# Substitutions in an antibody Fv directed at a sporulation protein

The target, a sporulation protein: MTESIAELLAGLQVQRVRAGTGLRLELSGSVTVLVDSDFRLLAAGGVEHFYPQLGTGVSGGLAVLTGSRLTGAAVSPAGGLELAFDSGRRLVVPPDTAEHPWQIIGPDGPLFTAEPGGYLTG

The starting Fv, with heavy (HC) and light (LC) variable domains: VH: QVQLVQSGAEVKKPGASVKVSCKASGYTYTSPVAHWVRQAPGQGLEWMGYIIVVNGEPKYNEKFRGKATMTSDTSASTAYMELSSLRSDDTAVYYCAREAMYSLSYGYWGQGTTVTVSS VL: DIVMTQSPSTLSASVGDRVTITCKASQDVGENLAWYQQKPGKAPKLLISDASTLQSGVPSRFSGSGSGTEFTLTISSLQPDDFATYFCQQQNDDTLTFGQGTKLEIK

The predicted pose of the binder on its target:
């Protein structure tokens, strides 16, 4: 049986949030979520948009994710990713036709890779 | 498919209290936030607040501070709202709502709980 | 609180008409605006999120537009099933607020 992304991620804690050429969420259990395309952070009171490939900063609202725990995750039919946190925040990664929008990396290497056009490999 | 099932209609006298429940079922993904919205007879929608179900942290519309108390039971996937010191103008339908995937908008609504306060 | 003002309060129209409902915010809410449809005795139904994103299962005759302080919901060709009350809601503030509603009556 293929383990679901939701089962893999549920209860893991965000230990570190890193920014560079993309977003890197380092989670407990040696699991990492990489986001290489545009993403949004949803919270009560608004939506924050992030554009890593344009050089716009990954800062501010993302720092508040450190220490929070994942409560759920979902992949849309088009290959977008949504992560829900116990703070009430959600991170949303839309599908991307040109790049790998996101990956989930486990202790022994890649577990899920979103392909351009909505395919998943892993 | 997601369903939000609320507790049944209540008829109360002024001064009493009522506790409305909202259970999420059929749900493989749940936004962590449950909202409460009221609608008085013949009136529009009014946001009352929300609770973060997994940790029990509420946020109230100031209008309802002291009137409403929101709690949750994570193990039962259930949010609660208690209304105290009921008055006739608390007569309304009370809805719970949950956010849609990818959105802050309320994609999932309970069927509503009618609370009638009459002397 | 951000006040959401809908116009008109009541609208009478015929099947086949193009109908536009306006929602104005007292402050800039960006695109953080939803439209809901509510029929008598029923819970509201989400039509449009983020000002213009049509929800799955909502007929394509519905569309939303606008940003900042002024938003519109448009029904391109009114159908009998569209008789309902419509609400906008801003989602850009700590206190979330709805418009007062627009009742759409079929002439």
């Amino acid at each position: 049986m293929t383990e679901s992304i939701a089962e893999l991620l549920a209860g893991l804690q965000v230990q570190r949030v890193r920014a560079g050429t993309g977003l890197r969420l380092e989670l407990s259990g040696s699991v990492t979520v990489l986001v290489d395309s545009d993403f949004r952070l949803l919270a009560a009171g608004g939506v924050e948009h992030f554009y890593p490939q344009l050089g716009t900063g990954v800062s501010g609202g993302l720092a508040v994710l450190t220490g929070s725990r994942l409560t759920g995750a979902a992949v849309s039919p088009a290959g977008g990713l949504e992560l829900a946190f116990d703070s009430g925040r959600r991170l949303v990664v839309p599908p991307d036709t040109a790049e790998h929008p996101w990956q989930i990396i486990g202790p022994d290497g890649p577990l899920f890779t979103a392909e351009p056009g909505g395919y998943l490999t892993g | 498919q997601v369903q939000l099932v609320q507790s049944g209609a209540e008829v109360k006298k002024p001064g009493a209290s009522v506790k409305v429940s909202c259970k999420a079922s059929g749900y493989t993904y749940t936004s962590p936030v449950a909202h409460w919205v009221r609608q008085a007879p013949g009136q529009g929608l009014e946001w009352m607040g929300y609770i973060i179900v997994v940790n029990g942290e509420p946020k109230y519309n100031e209008k309802f501070r002291g009137k409403a108390t929101m709690t949750s039971d994570t193990s039962a996937s259930t949010a609660y709202m208690e209304l105290s010191s009921l008055r006739s103008d608390d007569t309304a339908v009370y809805y719970c709502a949950r956010e849609a995937m990818y959105s802050l908008s309320y994609g999932y609504w309970g069927q509503g709980t009618t609370v009638t306060v009459s002397s | 609180d951000i006040v959401m003002t809908q116009s008109p309060s009541t609208l009478s129209a015929s099947v086949g008409d193009r109908v536009t409902i306006t929602c104005k915010a007292s402050q800039d809410v960006g695109e953080n605006l939803a439209w809901y449809q509510q029929k008598p005795g029923k819970a509201p139904k989400l039509l449009i999120s983020d000002a213009s994103t049509l929800q799955s299962g909502v007929p394509s005759r519905f569309s939303g537009s606008g940003s900042g302080t002024e938003f519109t919901l448009t029904i391109s060709s009114l159908q009998p099933d569209d008789f309902a009350t419509y609400f906008c809601q801003q989602q850009n503030d700590d206190t979330l607020t709805f418009g007062q509603g627009t009742k759409l009556e079929i002439k």

The site lay mainly on target strands spanning Thr71 to Val93, beside a loop around Ala44. It offered small side chains such as Ala74 and Ala84, the larger hydrophobic Leu42, Val47 and Val92, and the charged Glu82 and Arg90. The Fv met this surface with its three heavy-chain CDR loops.

All structures and effects described here were obtained by computation, and none was measured in the laboratory. Each design was made from, and compared with, the best sequence up to that point, called the template. Binder residues carry the prefix HC or LC and target residues have none; numbering is sequential along each chain.

## Design 1: HC Ser31Lys + HC Leu104Tyr

HC Ser31 in CDR-H1 grazed Arg90, while HC Leu104 in CDR-H3 rested against Leu42, Gly46 and Val47. Predicted affinity decreased sharply, and the Fv could no longer be placed reliably. Lysine may have been repelled by Arg90, or tyrosine may have been too large for the hydrophobic patch.

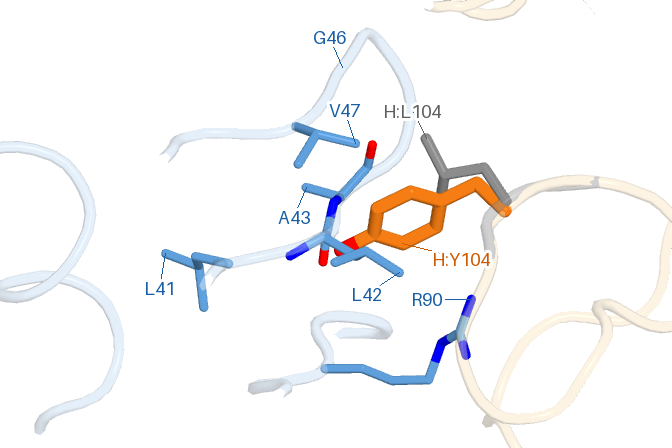
HC Leu104Tyr overlaid on the template pose, with the old side chain gray, the new one orange, and target residues including Leu42, Gly46 and Val47 blue. Here and below, any dashes link polar atoms that lie close in one sampled model; the text goes by what most predictions agree on, which may be fewer bonds.

## Design 2: HC Val54Ala + HC Ala100Glu

In CDR-H2, HC Val54 contacted Thr71 and Asp86; in CDR-H3, the backbone of HC Ala100 hydrogen-bonded to Arg90. The pair caused a large decrease in predicted affinity and left no dependable model of the complex. Alanine probably gave up packing, and glutamate, although complementary to Arg90 in charge, may have lacked room.

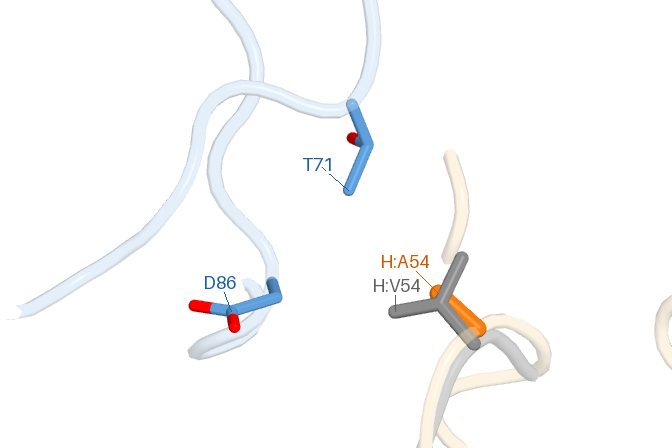
HC Val54Ala overlaid on the template pose, beside Thr71 and Asp86.

## Design 3: HC Val33Leu + HC Tyr102Lys

HC Val33 in CDR-H1 made marginal contact with Gly88. HC Tyr102 in CDR-H3 lay against Ser76, Gly80 and Val92, hydrogen-bonding to Ser76, to the Gly80 backbone and, through its own backbone, to Glu82. Predicted affinity decreased steeply, with no clear binding mode. A charge beside the nonpolar Val92 was a plausible cause, though the larger leucine could have contributed.

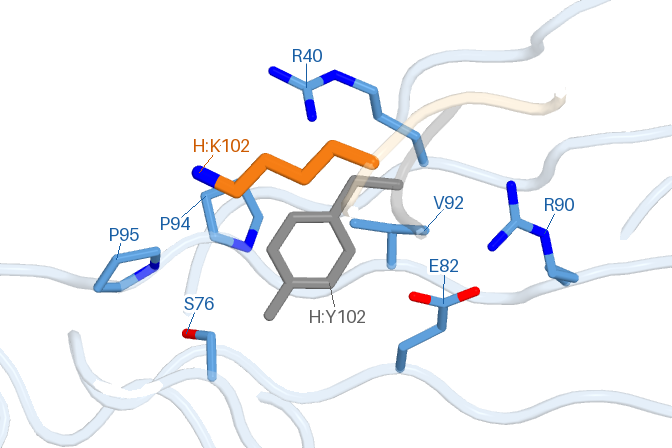
HC Tyr102Lys with target residues including Arg40, Ser76, Glu82 and Val92.

## Design 4: HC Tyr50Arg + HC Tyr102Leu

HC Tyr50 in CDR-H2 leaned on Ala44, and HC Tyr102 engaged Ser76, Gly80, Glu82 and Val92. Predicted affinity increased, and this design became the template.

HC Arg50 only brushed Ala44. HC Leu102 gave up the contacts with Ser76 and Gly80 but kept the Val92 packing and the backbone hydrogen bond to Glu82. Elsewhere, LC Asp50 in CDR-L2 gained a salt bridge with Arg40. The side-chain hydrogen bonds of HC Tyr102 were apparently dispensable, and a smaller hydrophobic residue may have let the Fv settle differently.

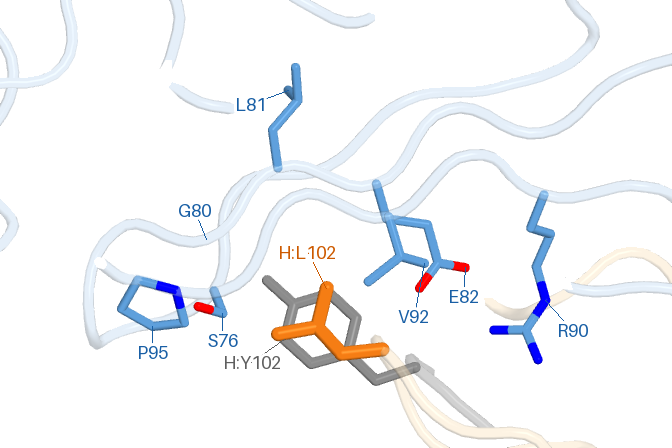
HC Tyr102Leu among target residues including Ser76, Gly80, Glu82 and Val92.

## Design 5: HC Asn55Val

HC Asn55 in CDR-H2 formed a hydrogen bond to the backbone of Asp86. This substitution alone greatly decreased predicted affinity, and the position of the Fv became uncertain. A valine side chain cannot form hydrogen bonds, so the loop probably lost an anchor; branching close to the backbone may also have strained its turn.

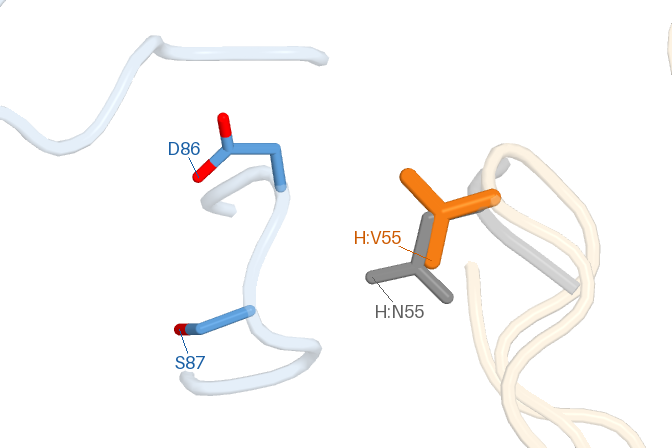
HC Asn55Val superimposed on the template pose, near Asp86 and Ser87.

## Design 6: HC Arg50Tyr

HC Arg50, in light contact with Ala44, was returned to tyrosine. An increase in predicted affinity made this the new template. The ring again rested on Ala44, whose methyl group probably suited an aromatic face better than a charged group. Because this design differed from the start only by HC Tyr102Leu, it also isolated that substitution as favorable.

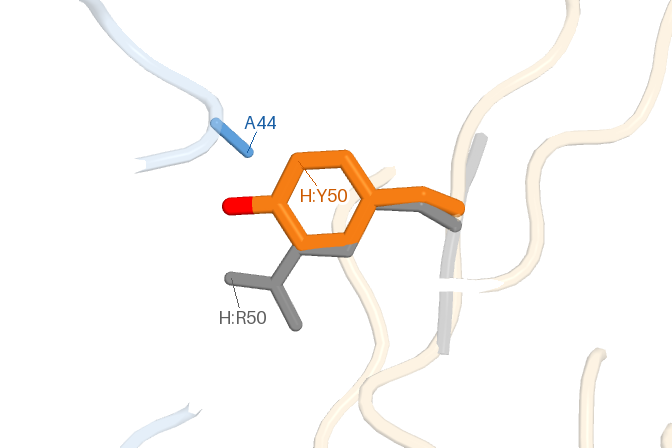
HC Arg50Tyr next to Ala44 of the target.

## Design 7: HC Leu102Lys + HC Leu104Ile

In this template, HC Leu102 lay against Glu82 and Val92, with its backbone bonded to Glu82, and HC Leu104 covered Leu42, Gly46 and Val47. There was a large decrease in predicted affinity, and no trustworthy complex emerged. As in design 3, lysine may have been poorly suited to the Val92 surface, but its effect could not be separated from that of isoleucine.

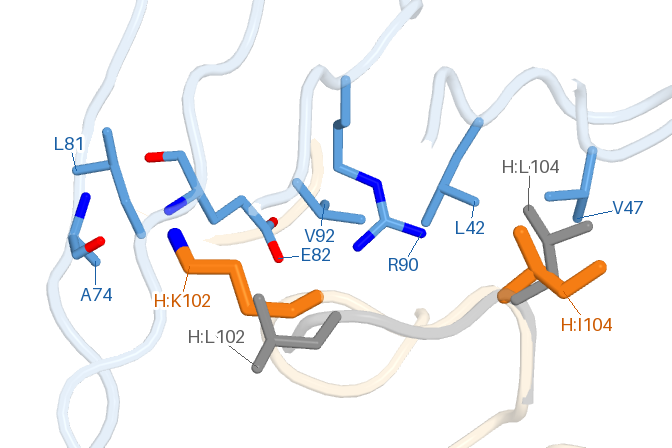
HC Leu102Lys + HC Leu104Ile overlaid on the template pose, with target residues including Leu42, Val47, Glu82 and Val92.

## Design 8: HC Tyr29Pro + LC Leu96Tyr

HC Tyr29 in CDR-H1 stretched across Gly72, Ala74, Glu82 and Ala84 and hydrogen-bonded to Glu82. LC Leu96 in CDR-L3 just reached Ala44. Predicted affinity decreased markedly, and new contacts could not be assigned. Proline offers neither a broad aromatic surface nor a hydroxyl, which was the likelier explanation, although added bulk in the light chain may have mattered.

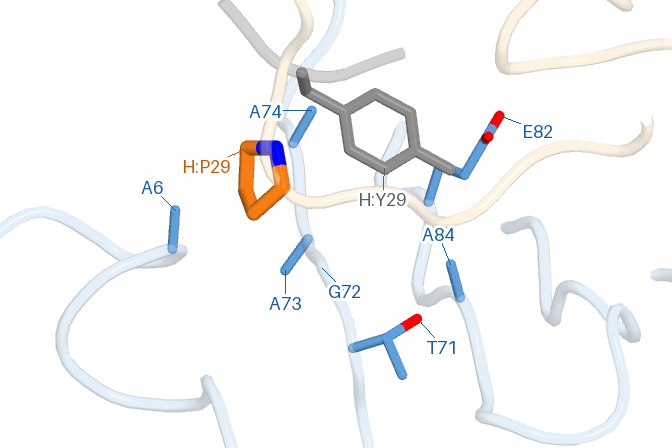
HC Tyr29Pro superimposed on the template pose, with target residues including Gly72, Ala74, Glu82 and Ala84.

## Design 9: HC Leu102Ala + HC Leu104Ile

These substitutions replaced the CDR-H3 leucines that contacted Glu82 and Val92 on one side and Leu42, Gly46 and Val47 on the other. Predicted affinity decreased greatly, leaving the binding geometry unresolved. Alanine may have been too short to reach Val92. Alternatively, isoleucine, shared with design 7, may have fitted poorly because it branches nearer the backbone than leucine.

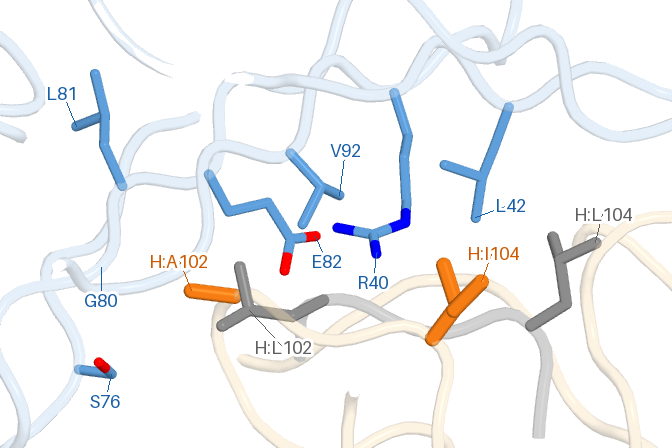
HC Leu102Ala + HC Leu104Ile with target residues including Leu42, Glu82 and Val92.

## Design 10: HC Tyr29Phe + HC Met101Leu

HC Tyr29 covered the strands around Ala74 and hydrogen-bonded to Glu82, while HC Met101 in CDR-H3 ran along Ala74, Val75, Ser76 and Glu82. Predicted affinity decreased sharply.

HC Phe29 lacked the hydrogen bond and only skimmed Thr71, Gly72 and Ala84. HC Leu101 kept the methionine's contacts except Val75. In addition, HC Pro32 lost its packing against Ala84, and HC Leu104 against Gly46. The tyrosine hydroxyl may have held the ring in place, or the flexible methionine may have followed the strand better than leucine. Chemically conservative substitutions thus loosened the modelled interface well beyond their own positions.

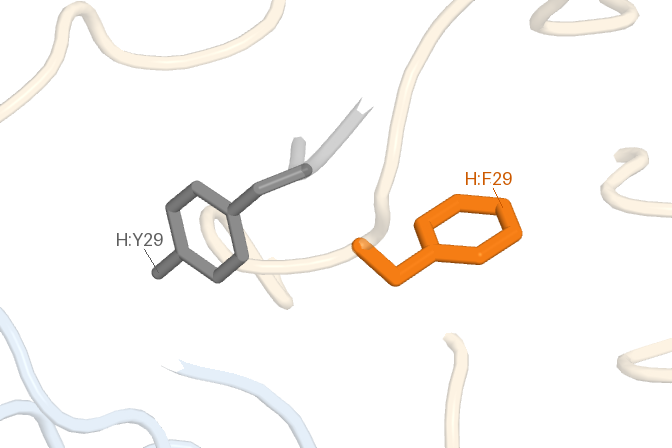
HC Tyr29Phe, with the template binder overlaid on the new pose and no target residue near enough to be drawn.

## Design 11: HC Pro32Asp + HC Tyr50Val

HC Pro32 in CDR-H1 sat against Ala84, Gly88 and Arg90, and HC Tyr50 against Ala44. The result was a steep decrease in predicted affinity, without a reliable pose. Removing proline may have relaxed the shape of the loop, and valine may have fallen short of Ala44.

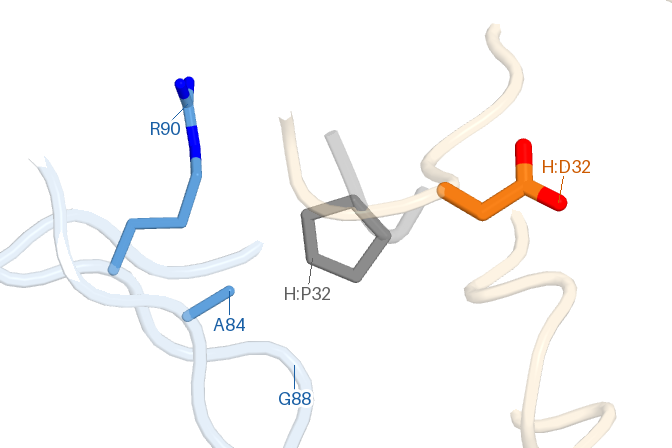
HC Pro32Asp beside Ala84, Gly88 and Arg90.

## Design 12: HC Val33Thr + LC Leu96Asp

HC Val33 and LC Leu96 made only glancing contact with Gly88 and Ala44, respectively. Predicted affinity increased, and both substitutions entered the template. Neither new residue touched the target consistently, and packing was lost between HC Pro32 and Ala84 and between HC Leu102 and Glu82. The contacts therefore did not explain the gain, and neither substitution could be credited alone.

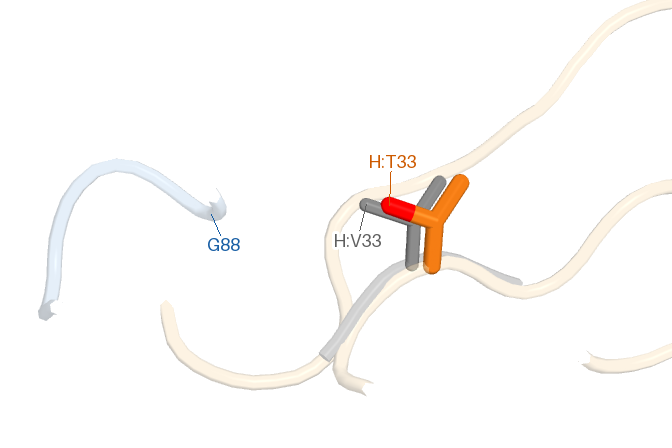
HC Val33Thr with Gly88 of the target.

## Design 13: HC Ala100Asp + LC Asp93Ser

HC Ala100 held Arg90 through a backbone hydrogen bond, and LC Asp93 in CDR-L3 lay at the fringe of Ala44 and Gly45. Predicted affinity decreased strongly, and the Fv had no well-defined placement. Together with design 2, this suggested that HC position 100 tolerated acidic side chains poorly, although each design carried a second substitution.

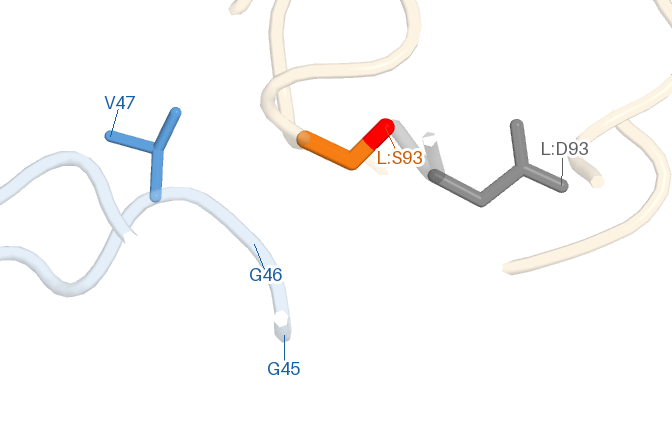
LC Asp93Ser near Gly45, Gly46 and Val47.

## Design 14: HC Tyr29Arg + HC Val54Leu

HC Tyr29 lay over Gly72, Ala74 and Ala84 while bonding to Glu82, and HC Val54 met Thr71 and Asp86. A large decrease in predicted affinity followed, with no credible arrangement of the complex. Arginine could in principle pair with Glu82 but probably replaced the ring's packing poorly. Leucine may also have mismatched a space suited to valine.

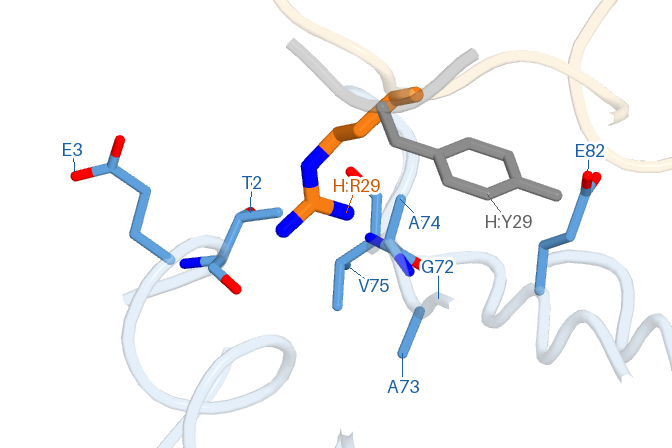
HC Tyr29Arg overlaid on the template pose, with target residues including Gly72, Ala74 and Glu82.

## The highest-ranked design: HC Val33Thr + HC Tyr102Leu + LC Leu96Asp

Design 12 ranked highest. Its predicted affinity was far above that of the starting Fv, and its interface was modelled with moderate confidence.

Its sequence: VH: QVQLVQSGAEVKKPGASVKVSCKASGYTYTSPTAHWVRQAPGQGLEWMGYIIVVNGEPKYNEKFRGKATMTSDTSASTAYMELSSLRSDDTAVYYCAREAMLSLSYGYWGQGTTVTVSS VL: DIVMTQSPSTLSASVGDRVTITCKASQDVGENLAWYQQKPGKAPKLLISDASTLQSGVPSRFSGSGSGTEFTLTISSLQPDDFATYFCQQQNDDTDTFGQGTKLEIK

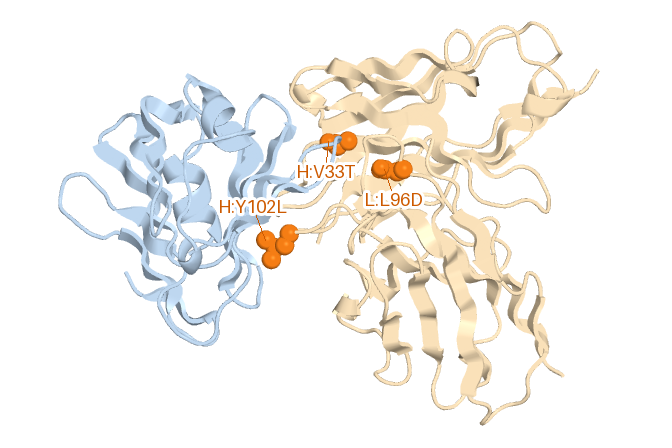
The whole final complex, with the target pale blue, the binder pale orange, and side chains that differ from the start as orange spheres.

## What the predictions favored at this site

The heavy chain carried most of the interface. The predictions favored tyrosine at HC 29 and methionine at HC 101 over the small residues around Ala74, leucine at HC 102 against Val92, leucine at HC 104 against Leu42 and Val47, and tyrosine at HC 50 against Ala44. HC Pro32, HC Ile52 and HC Val54 supplied nonpolar contacts around the turn from Asp86 to Gly88.

Polar partners completed this surface. Arg90 formed a salt bridge with HC Glu99 and hydrogen bonds with the backbone of HC Ala100 and HC Ser103. Arg40 paired with LC Asp50, Glu82 with HC Tyr29 and the HC Leu102 backbone, and the Asp86 backbone with HC Asn55. Polar residues were favored as a pair at the peripheral HC 33 and LC 96.

The clearest preferences were for leucine over tyrosine at HC 102, tyrosine over arginine at HC 50, and asparagine over valine at HC 55. With less certainty, because the substitutions came in pairs, the predictions argued against lysine or alanine at HC 102, acidic residues at HC 100, and replacement of HC Tyr29, HC Pro32, HC Val54, HC Met101 or HC Leu104.